Substitutions in a minibinder against a glyoxalase family protein

Our target was a glyoxalase/bleomycin resistance/dioxygenase family protein from Alphaproteobacteria.

Target sequence: MAHGIGKGLGEMICTHGIILGTERYEACLAFYRDVLELPVWFEKEGLCCLRFGDGYLMIETGGHARDGRKSNAENPTMLRFNVKDVDSAADLLEARGVPVQRKSFDWGQVATFTDPDGNACELKDAEDPFFSRPGQRSVSERRQARPE

Starting binder sequence: MEVKLTSSDKFSNWYFLKLNGKKFYLKIDKSGKLLVIYLEGFKPSTKEEKEEAIKAYREWAKQ

Structure prediction before any mutation:
């Protein structure tokens, strides 16, 4: 049986990216590039591609915007920014006029804000214990010769 | 009118400006060039409102 011998799509992926289509292009570009200071990777007619961790966030025209936060029905996707210090990052955003709402839940803390298109964005501690759940050890990491 | 430095980083200074009941934020590079201006929360603003706020900032910055 040939299944499981060839590459699956998951193994073929080299990087990741998000395309944000927004009718408020100039405001969103200023927000991500200038306020959040994501470095520019490249620009083309009608779009700007920003570095976003190991992948990219591409801003281009399109979509629907609204004043205030979109509902889950309008956009169930959230941009999560995993950072080393959520409170420091939130303080920085607030100093730049970005309202940030900090919340604690049973499973951890988040800090949320909204982009000029109305999309939900979220800060999360990159080292939150949530990410250390059982099963983190992959089969490829089960080399018996590597003690931890 | 109220103008206040709210943060500073490697490339830019950030200012809060309150003018005629409206709150603006400005990103100014280290050479003094205006990079970005927007209303608090990125609320819509007119070209005239932005120009008025920029003028107020420039007058304050001369002091």

All the structures and binding effects here were computed, and it would take experiments to confirm them.

The first step changed binder serine 7 to aspartate, in the first strand, and tyrosine 25 to arginine, in the third. Predicted affinity was higher than at the start. Ser7 had only grazed the target's Ala95 and Arg96, whereas Asp7 rested against Ala95 and formed a salt bridge with Arg96. Arg25 kept the tyrosine's contacts with target Arg96 and Gly97 and added a hydrogen bond to the Ala95 backbone. Either substitution could have helped, and both went forward in the parent, the best design so far.

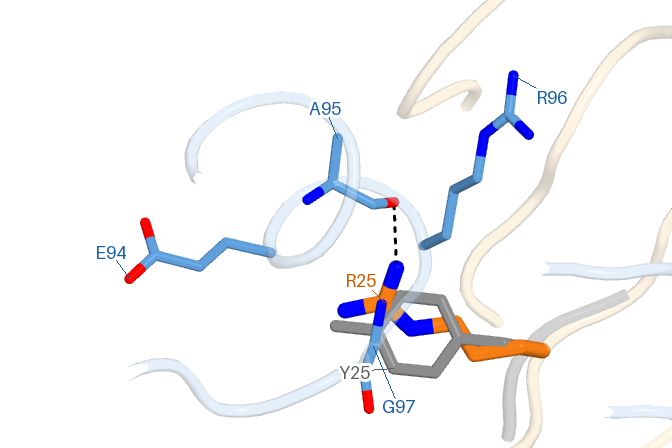
Tyrosine 25 to arginine beside target Ala95, Arg96 and Gly97, with the old side chain gray, the new one orange and the target's residues blue. Only one of the repeated predictions is pictured each time, with dashes for its possible hydrogen bonds; the description keeps to bonds found in a majority of the models.

Next came two loop substitutions, aspartate 9 to glycine and phenylalanine 42 to tyrosine. Predicted engagement of the target waned sharply. Asp9 had paired with target Arg96 while lying near the like charge of Glu37, and Phe42 had nestled against target Phe31, Val35 and Pro116. The variant could not be placed reliably, leaving both a looser loop and the added hydroxyl as possible causes.

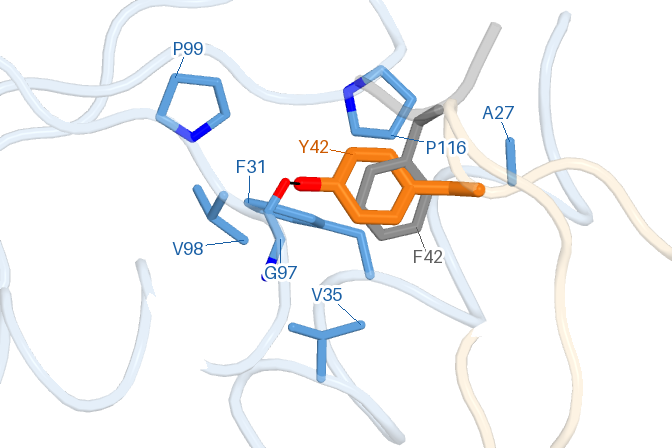
Phenylalanine 42 to tyrosine, with target Phe31, Val35 and Pro116.

The following step changed aspartate 9 to isoleucine alone. The computed outcome was a large loss of binding. No dependable complex emerged. Isoleucine could not keep the salt bridge, but the trouble may also have been a branched, oily side chain beside the target's charged Glu37 and Arg96.

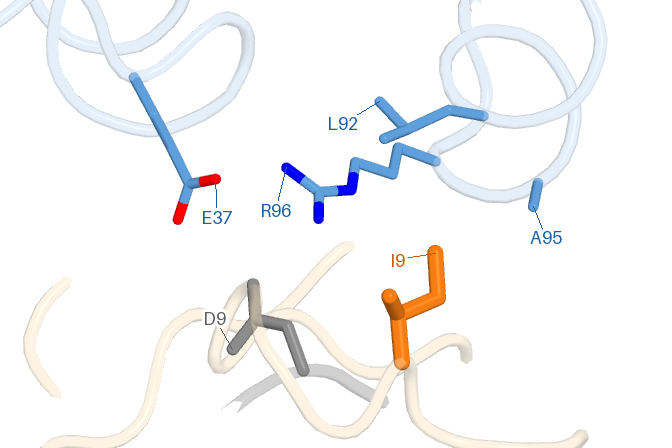
Aspartate 9 to isoleucine, overlaid on the parent's pose near target Glu37 and Arg96.

Then tryptophan 14 went to glutamate, in the second strand, and tyrosine 38 to tryptophan, in the fourth. The takeaway was that predicted binding deteriorated badly. Both original rings had leaned on target Val35, with Trp14 also touching Arg96 and Tyr38 hydrogen bonding to that arginine's backbone. The new arrangement was uncertain, though removing one ring and enlarging the other plausibly spoiled the fit.

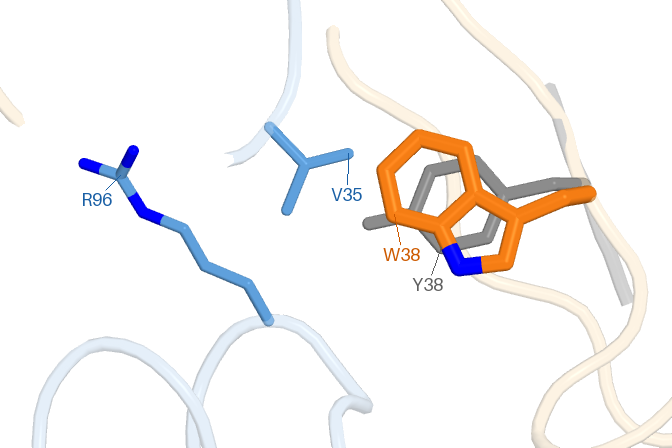
Tyrosine 38 to tryptophan, overlaid on the parent's pose near target Val35 and Arg96.

With the loop substitution glutamate 40 to asparagine in place, predicted binding fell. Glu40 had lain against target Gly97, while Asn40 found no lasting partner, perhaps because it was shorter. Binder Phe42 picked up a contact with target Val98, but that evidently did not compensate, and the parent stayed.

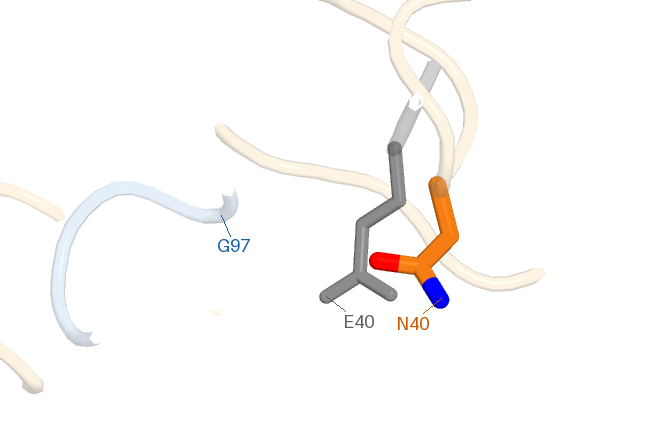
Glutamate 40 to asparagine, with target Gly97.

The next variant combined lysine 27 to glutamate, in the third strand, with phenylalanine 42 to aspartate. Its predicted affinity was far lower than the parent's. Lys27 had made a salt bridge to target Glu37 and a hydrogen bond to the Asp34 backbone. No trustworthy structure resulted, but both changes looked unfavorable chemically, one setting an acid beside acids and the other bringing charge to a hydrophobic patch.

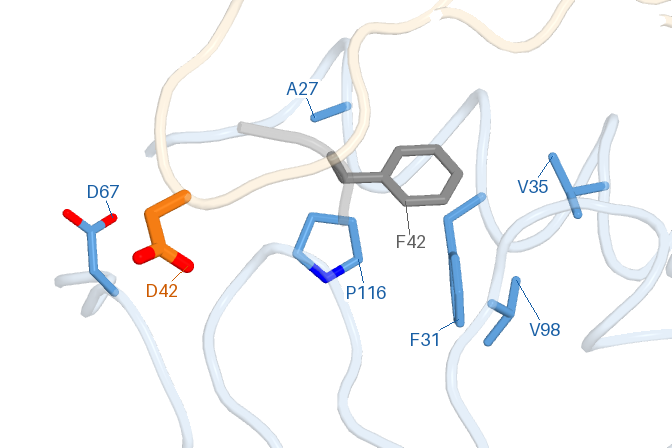
Phenylalanine 42 to aspartate, overlaid on the parent's pose near target Phe31, Val35 and Pro116.

Also in the third strand, one step changed arginine 25 to phenylalanine. Modelled engagement of the target intensified greatly. Phe25 gave up the hydrogen bond to the backbone of target Ala95 but still lay against Arg96 and Gly97. A flat, neutral ring probably suited that surface, since glycine leaves its backbone accessible, and it removed a positive charge from beside the target's arginine. This variant became the parent.

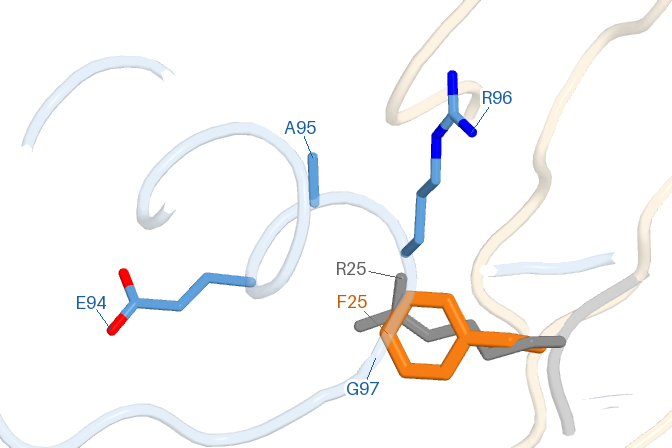
Arginine 25 to phenylalanine, with target Ala95, Arg96 and Gly97.

From there, phenylalanine 25 went to proline and tyrosine 38 to histidine. The predicted result was a large loss of binding. Pro25 touched target Gly97 but no longer Arg96. His38 lost the tyrosine's hold on target Val35 and the Arg96 backbone, and merely brushed Ala27. Elsewhere, binder Thr6 and Phe16 settled against target Ala95 in place of Asp7, Phe16 also reached Gly97, and binder Phe42 left target Ala30 and Pro116. The whole interface seemed to have shifted.

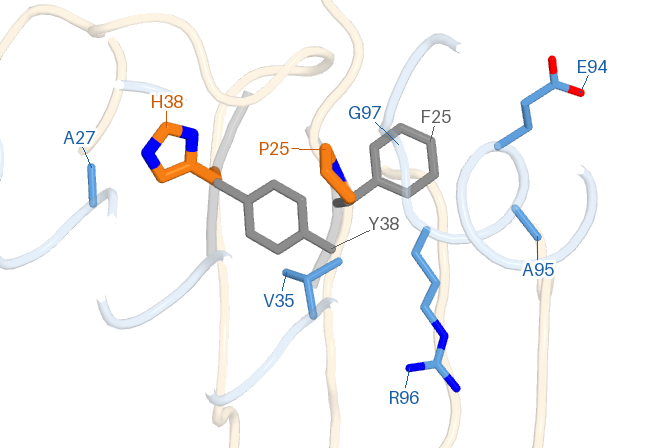
Phenylalanine 25 to proline and tyrosine 38 to histidine, with target Ala27, Val35, Arg96 and Gly97.

In the first strand, threonine 6 to leucine was paired with aspartate 7 to tyrosine. Here the message was that computed binding deteriorated severely. Thr6 had hydrogen bonded to the backbone of target Ala95, and Asp7 had supplied the charge partner for Arg96. The bulkier replacements lacked that chemistry, and where they would sit remained unresolved.

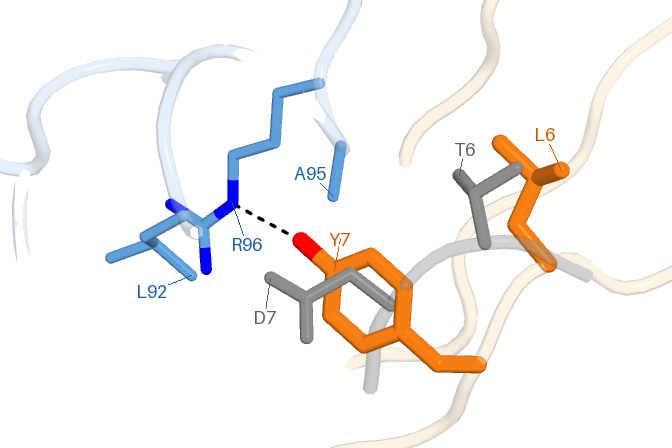
Threonine 6 to leucine and aspartate 7 to tyrosine, with target Leu92, Ala95 and Arg96.

With phenylalanine 42 to tyrosine now made alone, predicted binding fell steeply. The parent's ring sat among target Ala30, Phe31, Val35 and Pro116, and the variant had no convincing bound position. A single hydroxyl was enough, suggesting that this nonpolar patch had either no room or no hydrogen bonding partner for it.

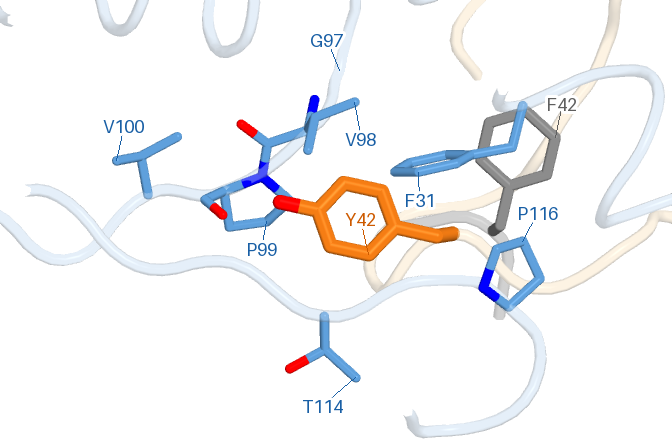
Phenylalanine 42 to tyrosine, overlaid on the parent's pose near target Phe31, Val98 and Pro116.

The fourth strand then received valine 36 to isoleucine and tyrosine 38 to aspartate. Computed affinity was much lower than the parent's. Val36 had only skimmed target Ala30 and Asp34, whereas Tyr38 had spanned from Val35 to the Arg96 backbone. A short acid in place of that ring was the more drastic change, but without a reliable complex or separate variants the blame could not be assigned.

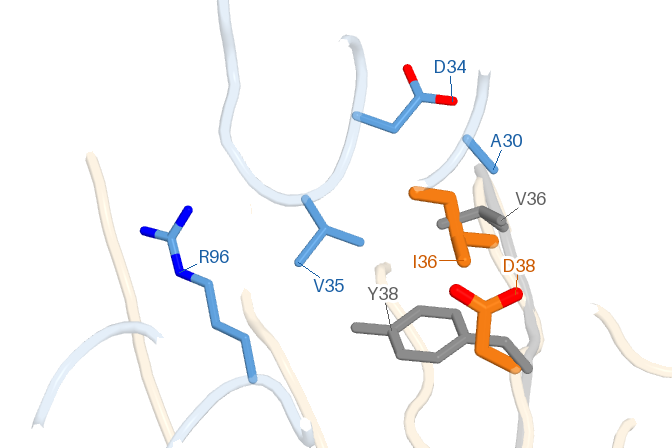
Valine 36 to isoleucine and tyrosine 38 to aspartate, overlaid on the parent's pose near target Ala30, Asp34, Val35 and Arg96.

Another step joined lysine 27 to alanine with phenylalanine 42 to tyrosine. Predicted engagement waned drastically. Alanine could not reproduce the lysine's bonds to target Asp34 and Glu37, and the binder's placement was uncertain. Because Tyr42 had been so damaging alone, this said little about Ala27.

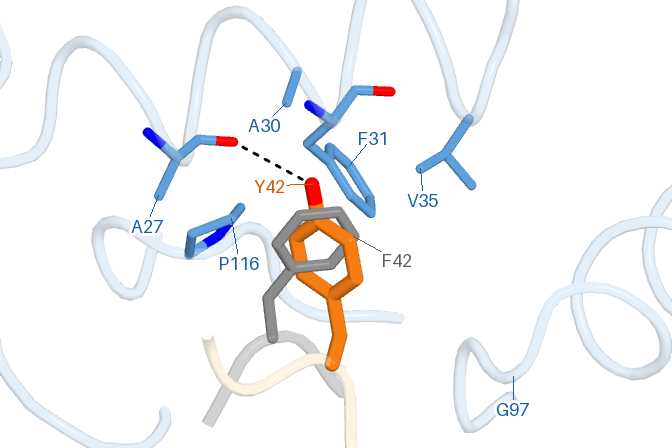
Phenylalanine 42 to tyrosine, with target Ala30, Phe31, Val35 and Pro116.

Next were aspartate 7 to lysine and lysine 27 to tyrosine. The outcome was a large loss of predicted binding. The parent had matched an acid to target Arg96 and a base to target Glu37. This variant reversed the first charge and neutralized the second, which likely explains the result, although no credible complex was available to show it.

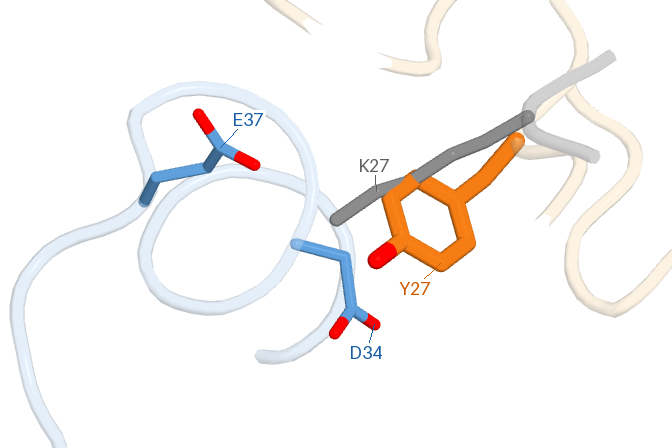
Lysine 27 to tyrosine, overlaid on the parent's pose near target Asp34 and Glu37.

Lysine 27 to histidine then came with glutamate 40 to aspartate. The upshot was that modelled binding deteriorated greatly. The new contacts could not be established. Histidine, shorter than lysine and mostly neutral, would be a poorer partner for target Glu37, and aspartate, like asparagine earlier, may have fallen short of target Gly97.

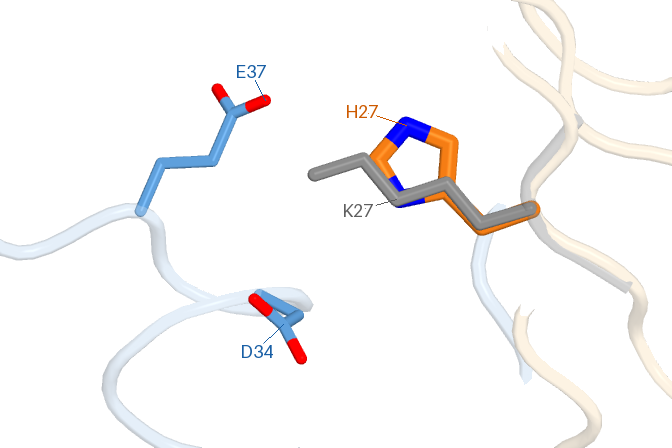
Lysine 27 to histidine, with target Asp34 and Glu37.

With aspartate 7 to serine, which restored the starting residue, predicted binding fell a long way. Asp7 had touched target Ala95 and paired with Arg96, and without it the binder found no well-defined position. This isolated the aspartate's value in this parent and pointed to its negative charge as the likely reason.

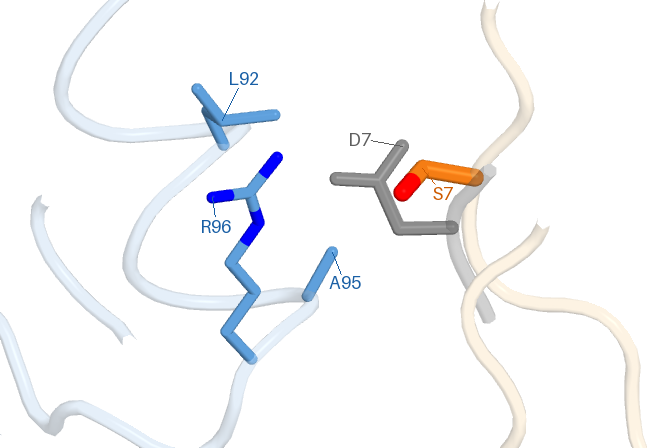
Aspartate 7 to serine, with target Leu92, Ala95 and Arg96.

The next variant carried aspartate 9 to leucine and phenylalanine 25 to alanine. Its expected affinity was far lower than the parent's. Alanine removed the ring that had covered target Arg96 and Gly97, while leucine again put an oily group where Asp9 had faced Glu37 and Arg96. Either could have mattered, and the modelled complex was too uncertain to tell.

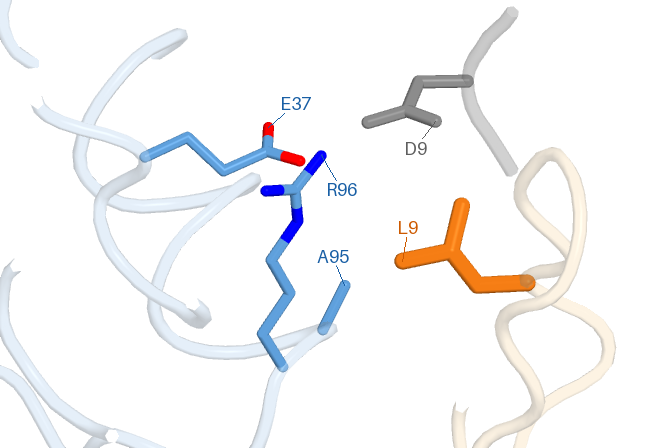
Aspartate 9 to leucine, overlaid on the parent's pose near target Glu37 and Arg96.

In the loop after the fourth strand, phenylalanine 42 went to isoleucine and proline 44 to isoleucine. Computed engagement waned sharply. Ile42 kept target Phe31 and Pro116 but lost Ala30 and Val35. Pro44 had been in faint contact with target Asp67, and Ile44 lay against Arg24 instead. Isoleucine may have underfilled the hydrophobic patch, though losing proline could also have loosened the loop.

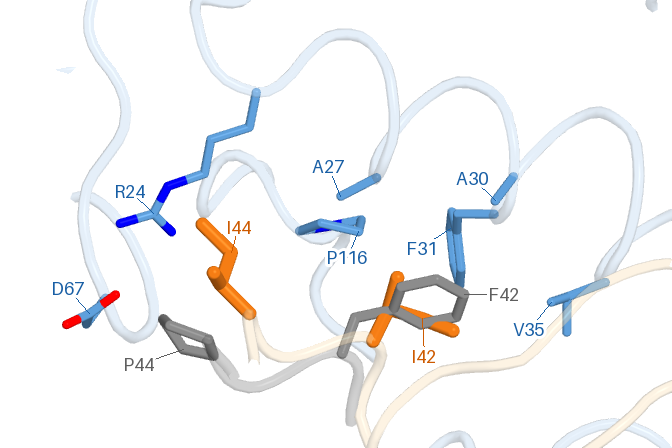
Phenylalanine 42 to isoleucine and proline 44 to isoleucine, with target Arg24, Phe31, Val35, Asp67 and Pro116.

Then came aspartate 7 to leucine with valine 36 to phenylalanine. The predicted outcome was a heavy loss of binding. Leucine, though similar to aspartate in shape, could not form the salt bridge with target Arg96, and the larger Phe36 may have crowded target Ala30 and Asp34. No firm structure was obtained to check either idea.

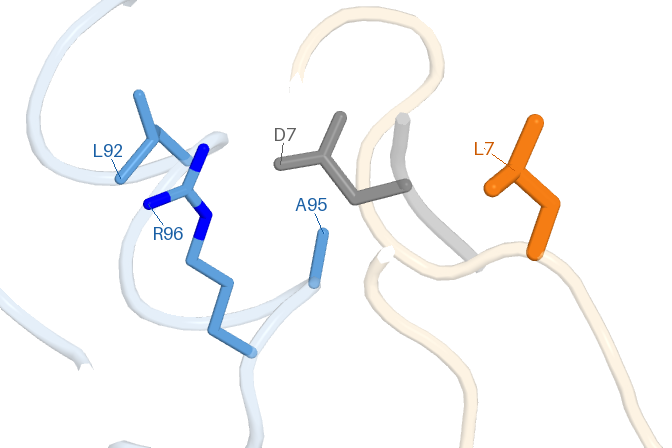
Aspartate 7 to leucine, overlaid on the parent's pose near target Ala95 and Arg96.

In the loop after the first strand, aspartate 9 went to serine and phenylalanine 11 to lysine. The takeaway was that predicted binding improved. Ser9 only brushed target Glu37 and Arg96, shedding both the repulsion and the salt bridge, and neither residue at position 11 held a steady target contact. Binder Trp14 traded target Val35 for Glu37, Lys27 settled against target Asp34, and Glu40 left target Gly97. Relief of the like charges may have helped, but the substitutions were not tested apart. Both were kept.

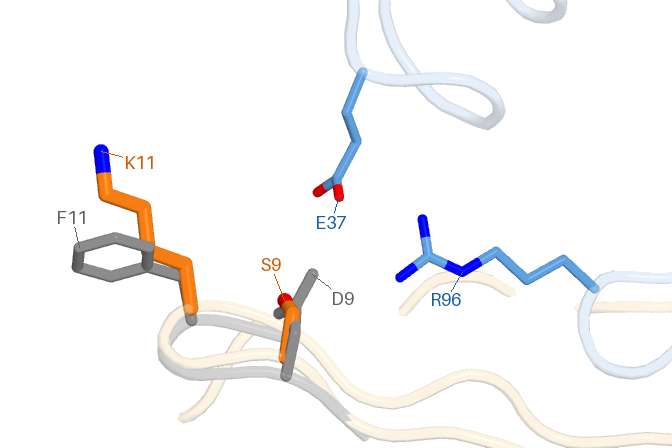
Aspartate 9 to serine and phenylalanine 11 to lysine, with target Glu37 and Arg96.

That variant was the best overall, with predicted binding far better than the starting design's. It differed from the start by Asp7, Ser9, Lys11 and Phe25.

Final binder sequence: MEVKLTDSSKKSNWYFLKLNGKKFFLKIDKSGKLLVIYLEGFKPSTKEEKEEAIKAYREWAKQ

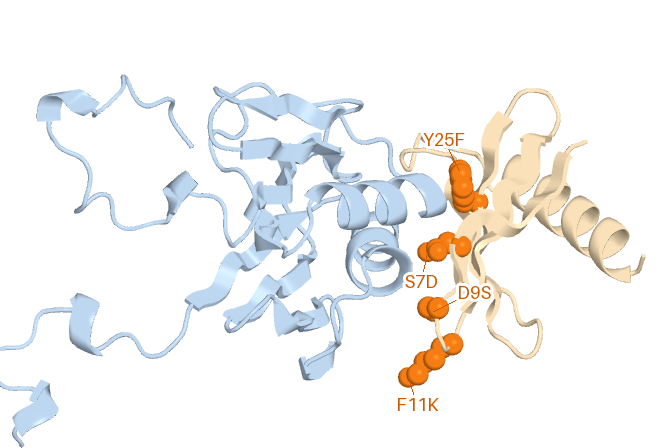
The final complex, with the target pale blue, the binder pale orange and side chains that differ from the start as orange spheres.

So what did this target want? Around its Ala95, Arg96 and Gly97, the predictions favored aspartate at binder position 7 for the salt bridge and a neutral aromatic ring at 25. Binder Thr6, Tyr38 and Gly41 hydrogen bonded to that stretch of target backbone, with Tyr38 also covering Val35 and Trp14 lying against Arg96 and Glu37. On the target's patch of Ala30, Phe31, Val35 and Pro116, they favored phenylalanine at 42, and opposite its Asp34 and Glu37, lysine at 27. Glutamate, which finally rested on target Pro99, was preferred to asparagine at 40, and a small polar serine served at 9, at least alongside Lys11.

The clearest things to avoid, from predictions on single substitutions, were a hydroxyl on the ring at 42, loss of the acid at 7, and a branched hydrophobic residue at 9. Every variant that replaced Thr6, Trp14, Lys27, Val36 or Tyr38 also fared badly, but each carried a second substitution, so the case for keeping those residues was less direct.